# Fitting a nanobody to a charged helical surface

A protein surface rich in charged side chains is already well served by water, and a binder must compensate for the water it displaces. The site considered here, on a PucR C-terminal helix-turn-helix domain-containing protein from Streptomyces, posed this problem with a mixture of acidic, basic and aromatic groups spread over helices and loops.

Target sequence: MTAPTSLNTALAQARHALAAAPAPAPPVAGLRDLGGLALLLAGVPADVRDVYRTTVLGPLPGAGRGSGAMLLETLEVFLAHDCSWTRTAEALHIHVNTVHYRVERIEVLTGRDLSRPDDRVDLRAALLCR

Starting nanobody: QVQLVESGGALVQPGGSLRLSCAASGFTVRSNSMRWYRQAPGKEREWVAGILPNTDITKYEDSVKGRFTISRDDARNTVYLQMNSLKPEDTAVYYCAKLDLSDGDEPIGYWGQGTQVTVSS

All structures and binding outcomes described here were computed, and none was measured. Residues are numbered sequentially along each chain, without an antibody numbering scheme, and belong to the nanobody unless assigned to the target.

In the starting model, all three complementarity-determining regions (CDRs) and part of the framework met the target. Each step mutated the working design, meaning the best sequence found up to that point.

## Step 1. Ile57Phe, Ser102Ala and Gly104Ser

Combining Ile57Phe in CDR2 with Ser102Ala and Gly104Ser in CDR3 improved predicted binding. Ile57 had rested against target Asp113, whereas the broader phenyl ring covered target loop residues Gly111, Arg112 and Asp113. Lys59 also gained contact with target Trp85.

Residue 102 lost its backbone hydrogen bond to target Tyr101 and only grazed target Arg105, while residue 104 gave up faint contacts with both. The added packing was a plausible source of the gain, although this step could not separate the mutations. All three were carried forward.

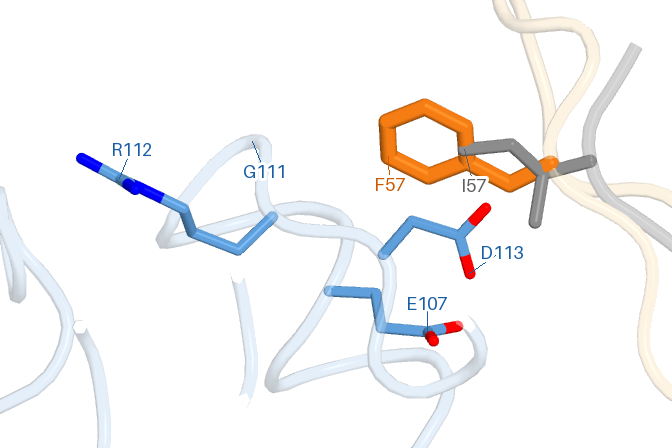
Ile57Phe is shown with the old side chain in gray, the new one in orange, and target Glu107, Gly111, Arg112 and Asp113 in blue. In every panel, a dashed line is a polar contact in that particular model; the text goes by what most predictions agree on, which may be fewer bonds.

## Step 2. Ser33Asn

The CDR1 mutation Ser33Asn came out far behind in the prediction and was discarded. Serine had formed a hydrogen bond to target Glu104, but the variant could not be placed reliably on the target. The longer amide may not have fitted where a compact hydroxyl did.

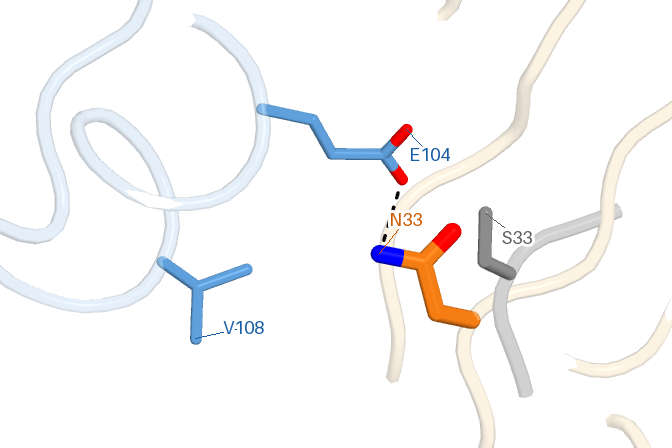
Ser33Asn is shown beside target Glu104 and Val108.

## Step 3. Pro107Trp

With Pro107Trp in CDR3, the nanobody was predicted to bind much worse, so proline stayed. Its ring had lain against target Tyr101, and no dependable complex emerged with tryptophan. Either the added bulk or the loss of proline's backbone restraint could have been responsible.

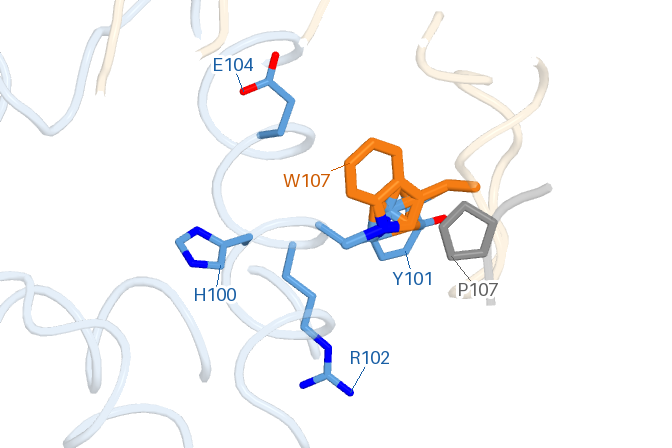
Pro107Trp appears with target His100, Tyr101, Arg102 and Glu104.

## Step 4. Leu52Thr

Leu52Thr, in CDR2, outperformed the working design in silico and was adopted. Leucine had pressed a nonpolar side chain against target Glu104 and Glu107. Threonine kept the former contact and hydrogen-bonded to the latter, suggesting that a hydroxyl better suited this acidic patch. Nearby, Pro53 gained contact with target Glu104 and Phe57 with target Glu107, although Leu101 lost its packing against target Tyr101.

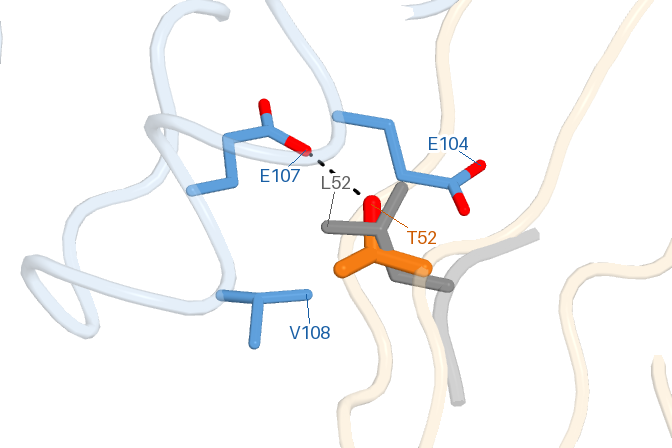
Leu52Thr is drawn with target Glu104, Glu107 and Val108.

## Step 5. Phe57Tyr

Predicted binding was sharply reduced by Phe57Tyr, which was rejected. Phenylalanine had spanned target Glu107, Gly111, Arg112 and Asp113, whereas the tyrosine variant had no trustworthy binding geometry. Its extra hydroxyl may have been crowded, or buried without a partner.

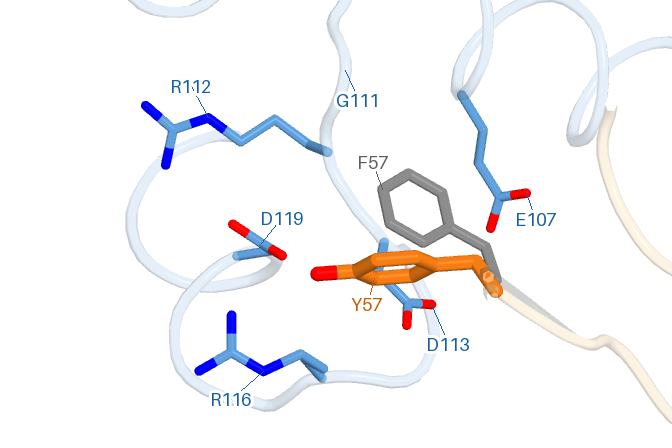
The Phe57Tyr variant is laid onto the earlier design's pose, near target Glu107, Arg112, Asp113, Arg116 and Asp119.

## Step 6. Lys59Pro

The CDR2 mutation Lys59Pro underperformed severely in silico and was dropped. Lysine had lain against target Trp85 and formed a salt bridge with target Glu107. Proline offers neither that reach nor that charge and can distort a backbone, which may explain why no convincing complex was found.

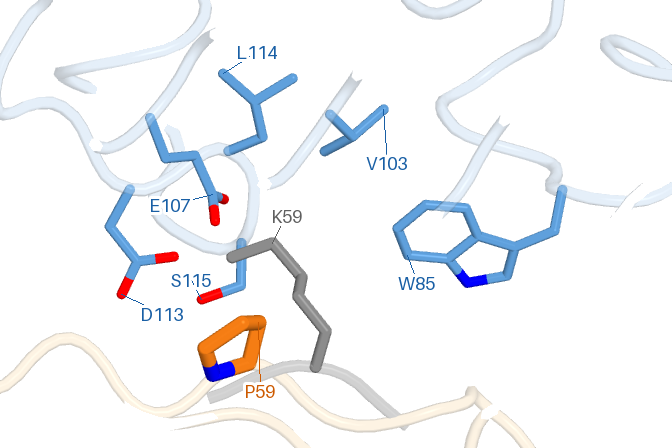
Lys59Pro is shown among target residues including Trp85, Glu107 and Asp113.

## Step 7. Arg35Lys

Arg35Lys, in CDR1, was predicted to bind worse, and arginine was retained. Lysine preserved the salt bridge to target Glu104 but lost the packing against target Tyr101, and a hydrogen bond gained between framework Glu44 and target His95 did not compensate. Arginine's flat guanidinium group apparently contributed shape as well as charge.

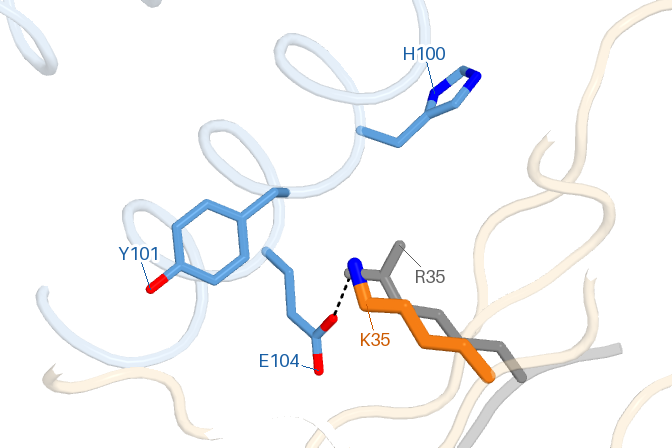
Arg35Lys appears beside target His100, Tyr101 and Glu104.

## Step 8. Arg35Met, Lys59Ile and Pro107Met

Together, Arg35Met, Lys59Ile and Pro107Met greatly reduced predicted binding, and none was kept. Nonpolar side chains replaced the salt-bridge partners of target Glu104 and Glu107, and the proline against target Tyr101 was removed. The lost charge pairing was a likely cause, but the complex was too uncertain to interpret.

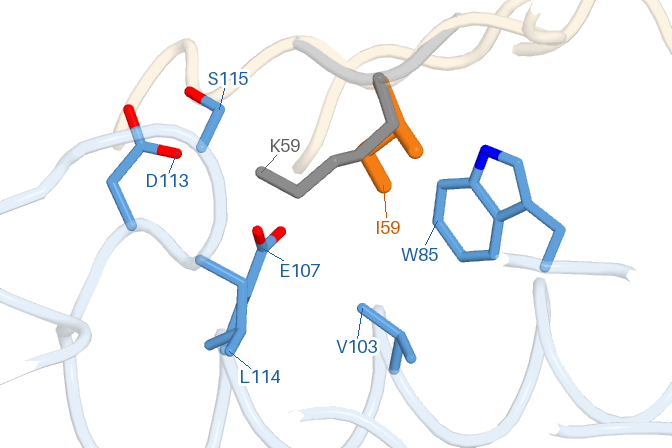
Lys59Ile is shown with the variant laid onto the earlier design's pose, near target Trp85, Glu107 and Asp113.

## Step 9. Ser33Gly

Ser33Gly came out behind the working design in the prediction and was set aside. The hydrogen bond to target Glu104 gave way to a marginal contact. Taken with Ser33Asn, this suggested that the position needed a hydrogen-bond donor of small size.

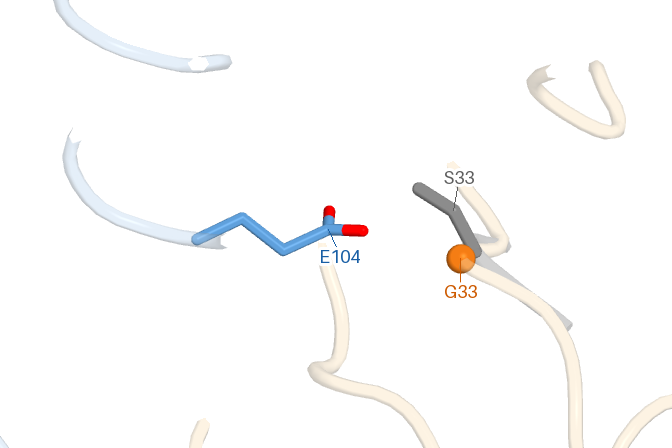
Ser33Gly is drawn with target Glu104.

## Step 10. Ser33Ala, Arg35Glu and Pro53Gly

A variant carrying Ser33Ala, Arg35Glu and Pro53Gly was predicted to bind far worse and was discarded. All three original residues had met target Glu104, with Arg35 also touching target Tyr101 and Pro53 target Val108. No reliable arrangement remained. Repulsion between glutamates was one possible cause, alongside the missing hydroxyl and a looser CDR2.

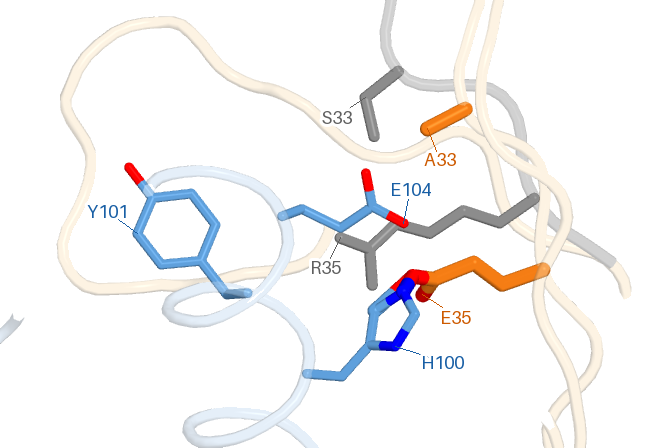
Arg35Glu and Ser33Ala appear with target His100, Tyr101 and Glu104.

## Step 11. Phe57Leu

Phe57Leu fell far behind in the prediction, leaving the working design unchanged. The variant could not be positioned with confidence. Although leucine is hydrophobic, its branched side chain probably could not reproduce the flat face that phenylalanine had presented to target Glu107 and the adjoining loop.

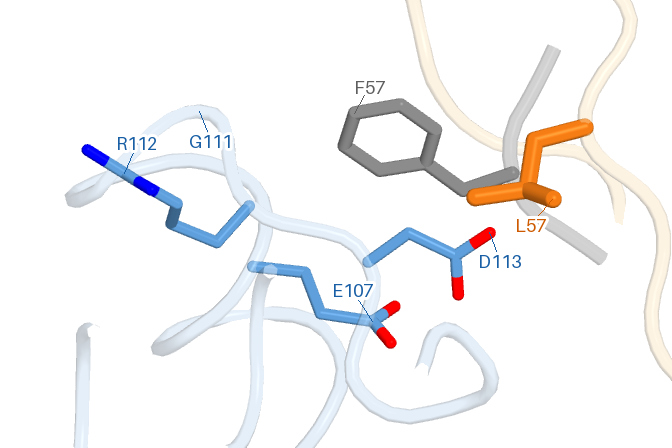
Phe57Leu is shown with target Glu107, Gly111, Arg112 and Asp113.

## Step 12. Pro53Lys, Ala102Met and Asp103Gln

Pro53Lys in CDR2, joined by Ala102Met and Asp103Gln in CDR3, underperformed heavily in silico, and the set was rejected. Pro53 had fitted against target Glu104 and Val108, Asp103 had formed a salt bridge with target Arg105, and Ala102 had lacked a steady partner. With no credible model of the variant complex, lost packing, lost charge and added bulk all remained possible explanations.

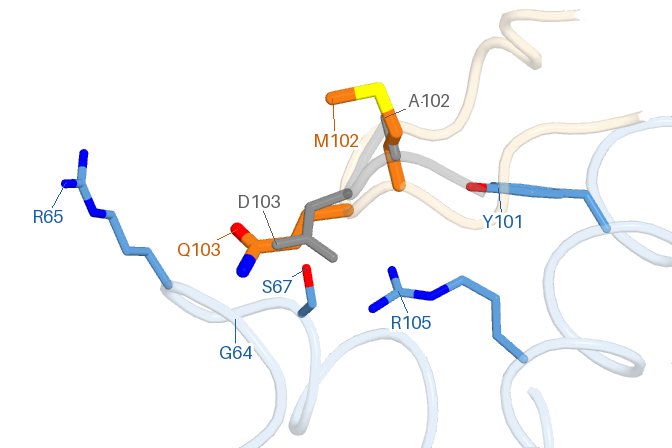
Asp103Gln and Ala102Met are drawn with target residues including Ser67, Tyr101 and Arg105.

## Step 13. Phe57Ile, Glu106Pro and Pro107Tyr

The combination of Phe57Ile, Glu106Pro and Pro107Tyr strongly reduced predicted binding and was not retained. Isoleucine still touched target Glu107 and Asp113 but no longer reached target Gly111 or Arg112. In CDR3, Pro106 met target Tyr101, whereas Glu106 had made no lasting contact, and Tyr107 hydrogen-bonded to target Asn97 in place of proline's packing against target Tyr101.

Thr52 and Leu101 gained contacts too, but Thr52 lost its hydrogen bond to target Glu107, Pro53 its packing against target Glu104, and Asp103 its salt bridge to target Arg105. The new interactions seemed to be worth less than those they displaced.

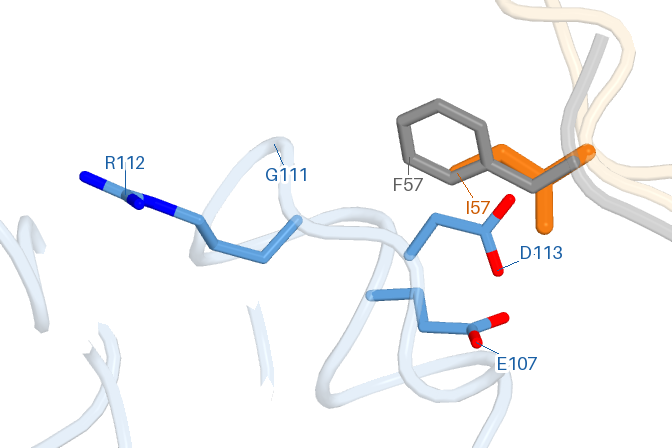
Phe57Ile appears beside target Glu107, Gly111, Arg112 and Asp113.

## Step 14. Gly109Ala

Gly109Ala, in CDR3, came out ahead in the prediction and entered the working design. Neither residue touched the target consistently, so the contacts did not explain the gain. Alanine permits fewer backbone conformations than glycine and may have steadied the loop.

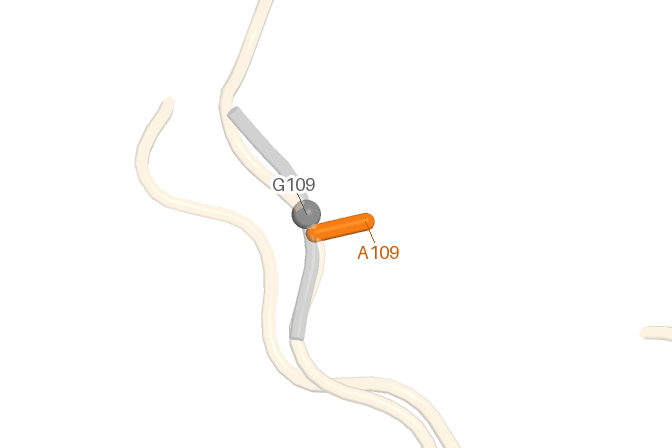
Gly109Ala is shown with no target residue close enough to be drawn.

## Step 15. Thr52Arg, Leu99Val and Asp105Phe

With Thr52Arg, Leu99Val and Asp105Phe, predicted binding was greatly reduced, and all three were dropped. Thr52 had hydrogen-bonded to target Glu107. In CDR3, Leu99 had contacted target Tyr101, while Asp105 had touched target Thr98 and paired with target Arg102. The variant gave no well-defined complex. Arginine may have been too large despite its complementary charge, but the shorter valine or the lost salt bridge could equally have mattered.

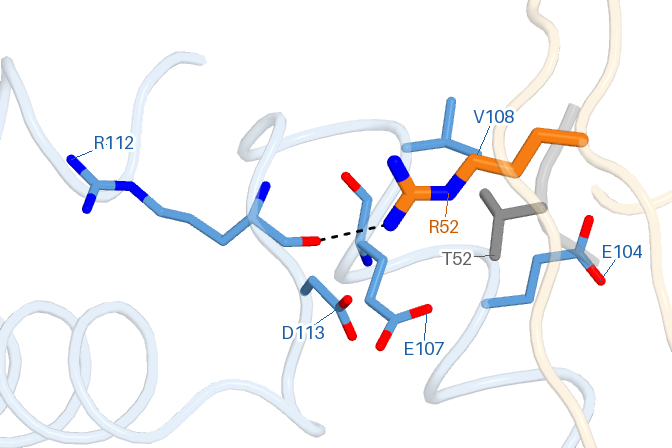
Thr52Arg is drawn with target Glu104, Glu107, Val108, Arg112 and Asp113.

## Step 16. Ser33Ile, Ile51Val and Thr52Ala

Ser33Ile, Ile51Val and Thr52Ala together underperformed by a wide margin in silico and were discarded. Ile51, in CDR2, had only brushed target Glu104, whereas Ser33 and Thr52 had hydrogen-bonded to target Glu104 and Glu107, respectively. Removing both hydroxyls may have left those carboxylates poorly satisfied, although the variant's placement was too doubtful to show this.

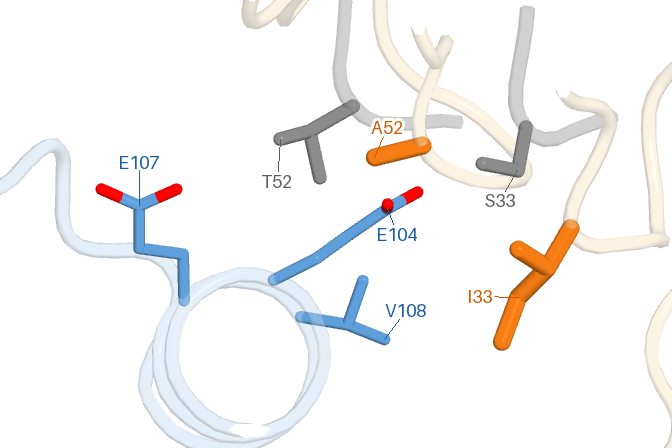
Thr52Ala and Ser33Ile appear with target Glu104, Glu107 and Val108.

## Step 17. Ser33Gly, Ile51Val and Asp105Gly

The nanobody bearing Ser33Gly, Ile51Val and Asp105Gly was predicted to bind worse and was not kept. Residue 33 again lost its hydrogen bond to target Glu104, which residue 51 still only skimmed. Gly105 retained neither the contact with target Thr98 nor the salt bridge to target Arg102. Packing also disappeared between Arg35 and target Tyr101 and between Leu101 and target Glu104. Since Ser33Gly alone had been unfavorable, any separate cost of the other mutations remained unknown.

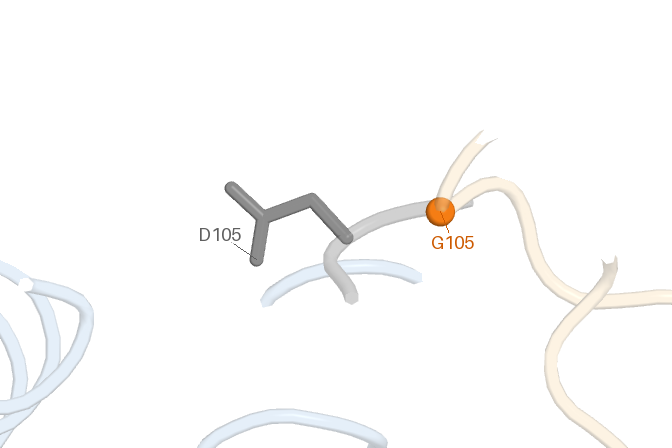
Asp105Gly is shown with the old binder laid onto the new pose and no target residue near enough to be drawn.

## Step 18. Phe57Ile

On its own, Phe57Ile came out behind in the prediction, so phenylalanine remained. Isoleucine kept contact with target Glu107 and Asp113 but lost target Gly111 and Arg112, and a new backbone hydrogen bond between Ala102 and target Arg105 did not make up the difference. This reversal isolated a mutation from step 1 and supported the inference that the ring's wider coverage was useful.

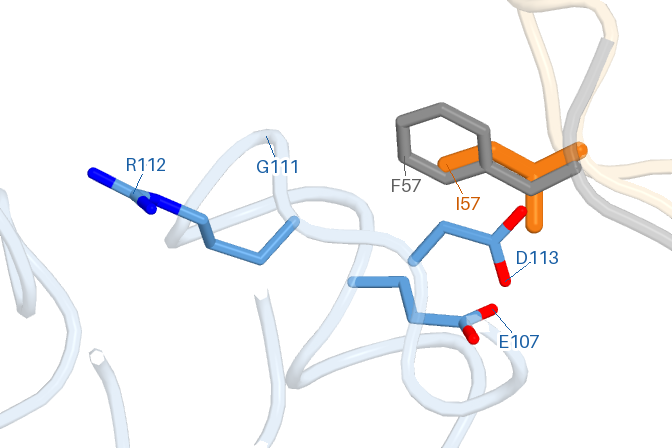
Phe57Ile is drawn with target Glu107, Gly111, Arg112 and Asp113.

## The resulting design and the needs of the site

The best design was the one reached in step 14. It carried Leu52Thr, Ile57Phe, Ser102Ala, Gly104Ser and Gly109Ala, had a confidently modelled interface, and was predicted to bind far better than the starting nanobody.

Final sequence: QVQLVESGGALVQPGGSLRLSCAASGFTVRSNSMRWYRQAPGKEREWVAGITPNTDFTKYEDSVKGRFTISRDDARNTVYLQMNSLKPEDTAVYYCAKLDLADSDEPIAYWGQGTQVTVSS

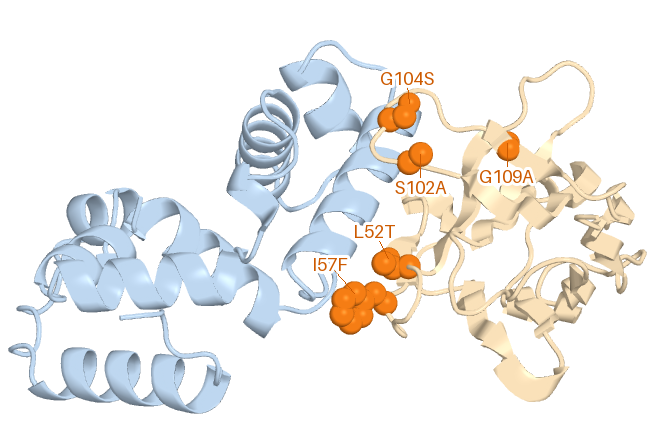
The whole final complex is shown with the target in pale blue, the binder in pale orange and the side chains that differ from the start as orange spheres.

The predictions favored meeting target Glu104 and Glu107 with small hydroxyl-bearing residues, Ser33 and Thr52, and long cationic ones, Arg35 and Lys59, with Pro53 packed alongside. Over the adjoining target loop, they preferred phenylalanine at position 57 to isoleucine, leucine or tyrosine.

In the favored model, Arg35, Leu99, Leu101 and Pro107 surrounded target Tyr101. Framework Trp47 lay against target Trp85 and His100, and Tyr60 made a backbone hydrogen bond to target Trp85. Acidic Asp103 and Asp105 paired with target Arg105 and Arg102, respectively, although neither aspartate was tested alone. Outside the contact surface, alanine was preferred to glycine at position 109.

The predictions argued against enlarging or removing the side chain of Ser33, placing proline at 59 or tryptophan at 107, and stripping several polar partners at once. Even conservative exchanges at 35 and 57 were disfavored, so the site appeared to want side chains matched to it in shape as well as in charge and polarity.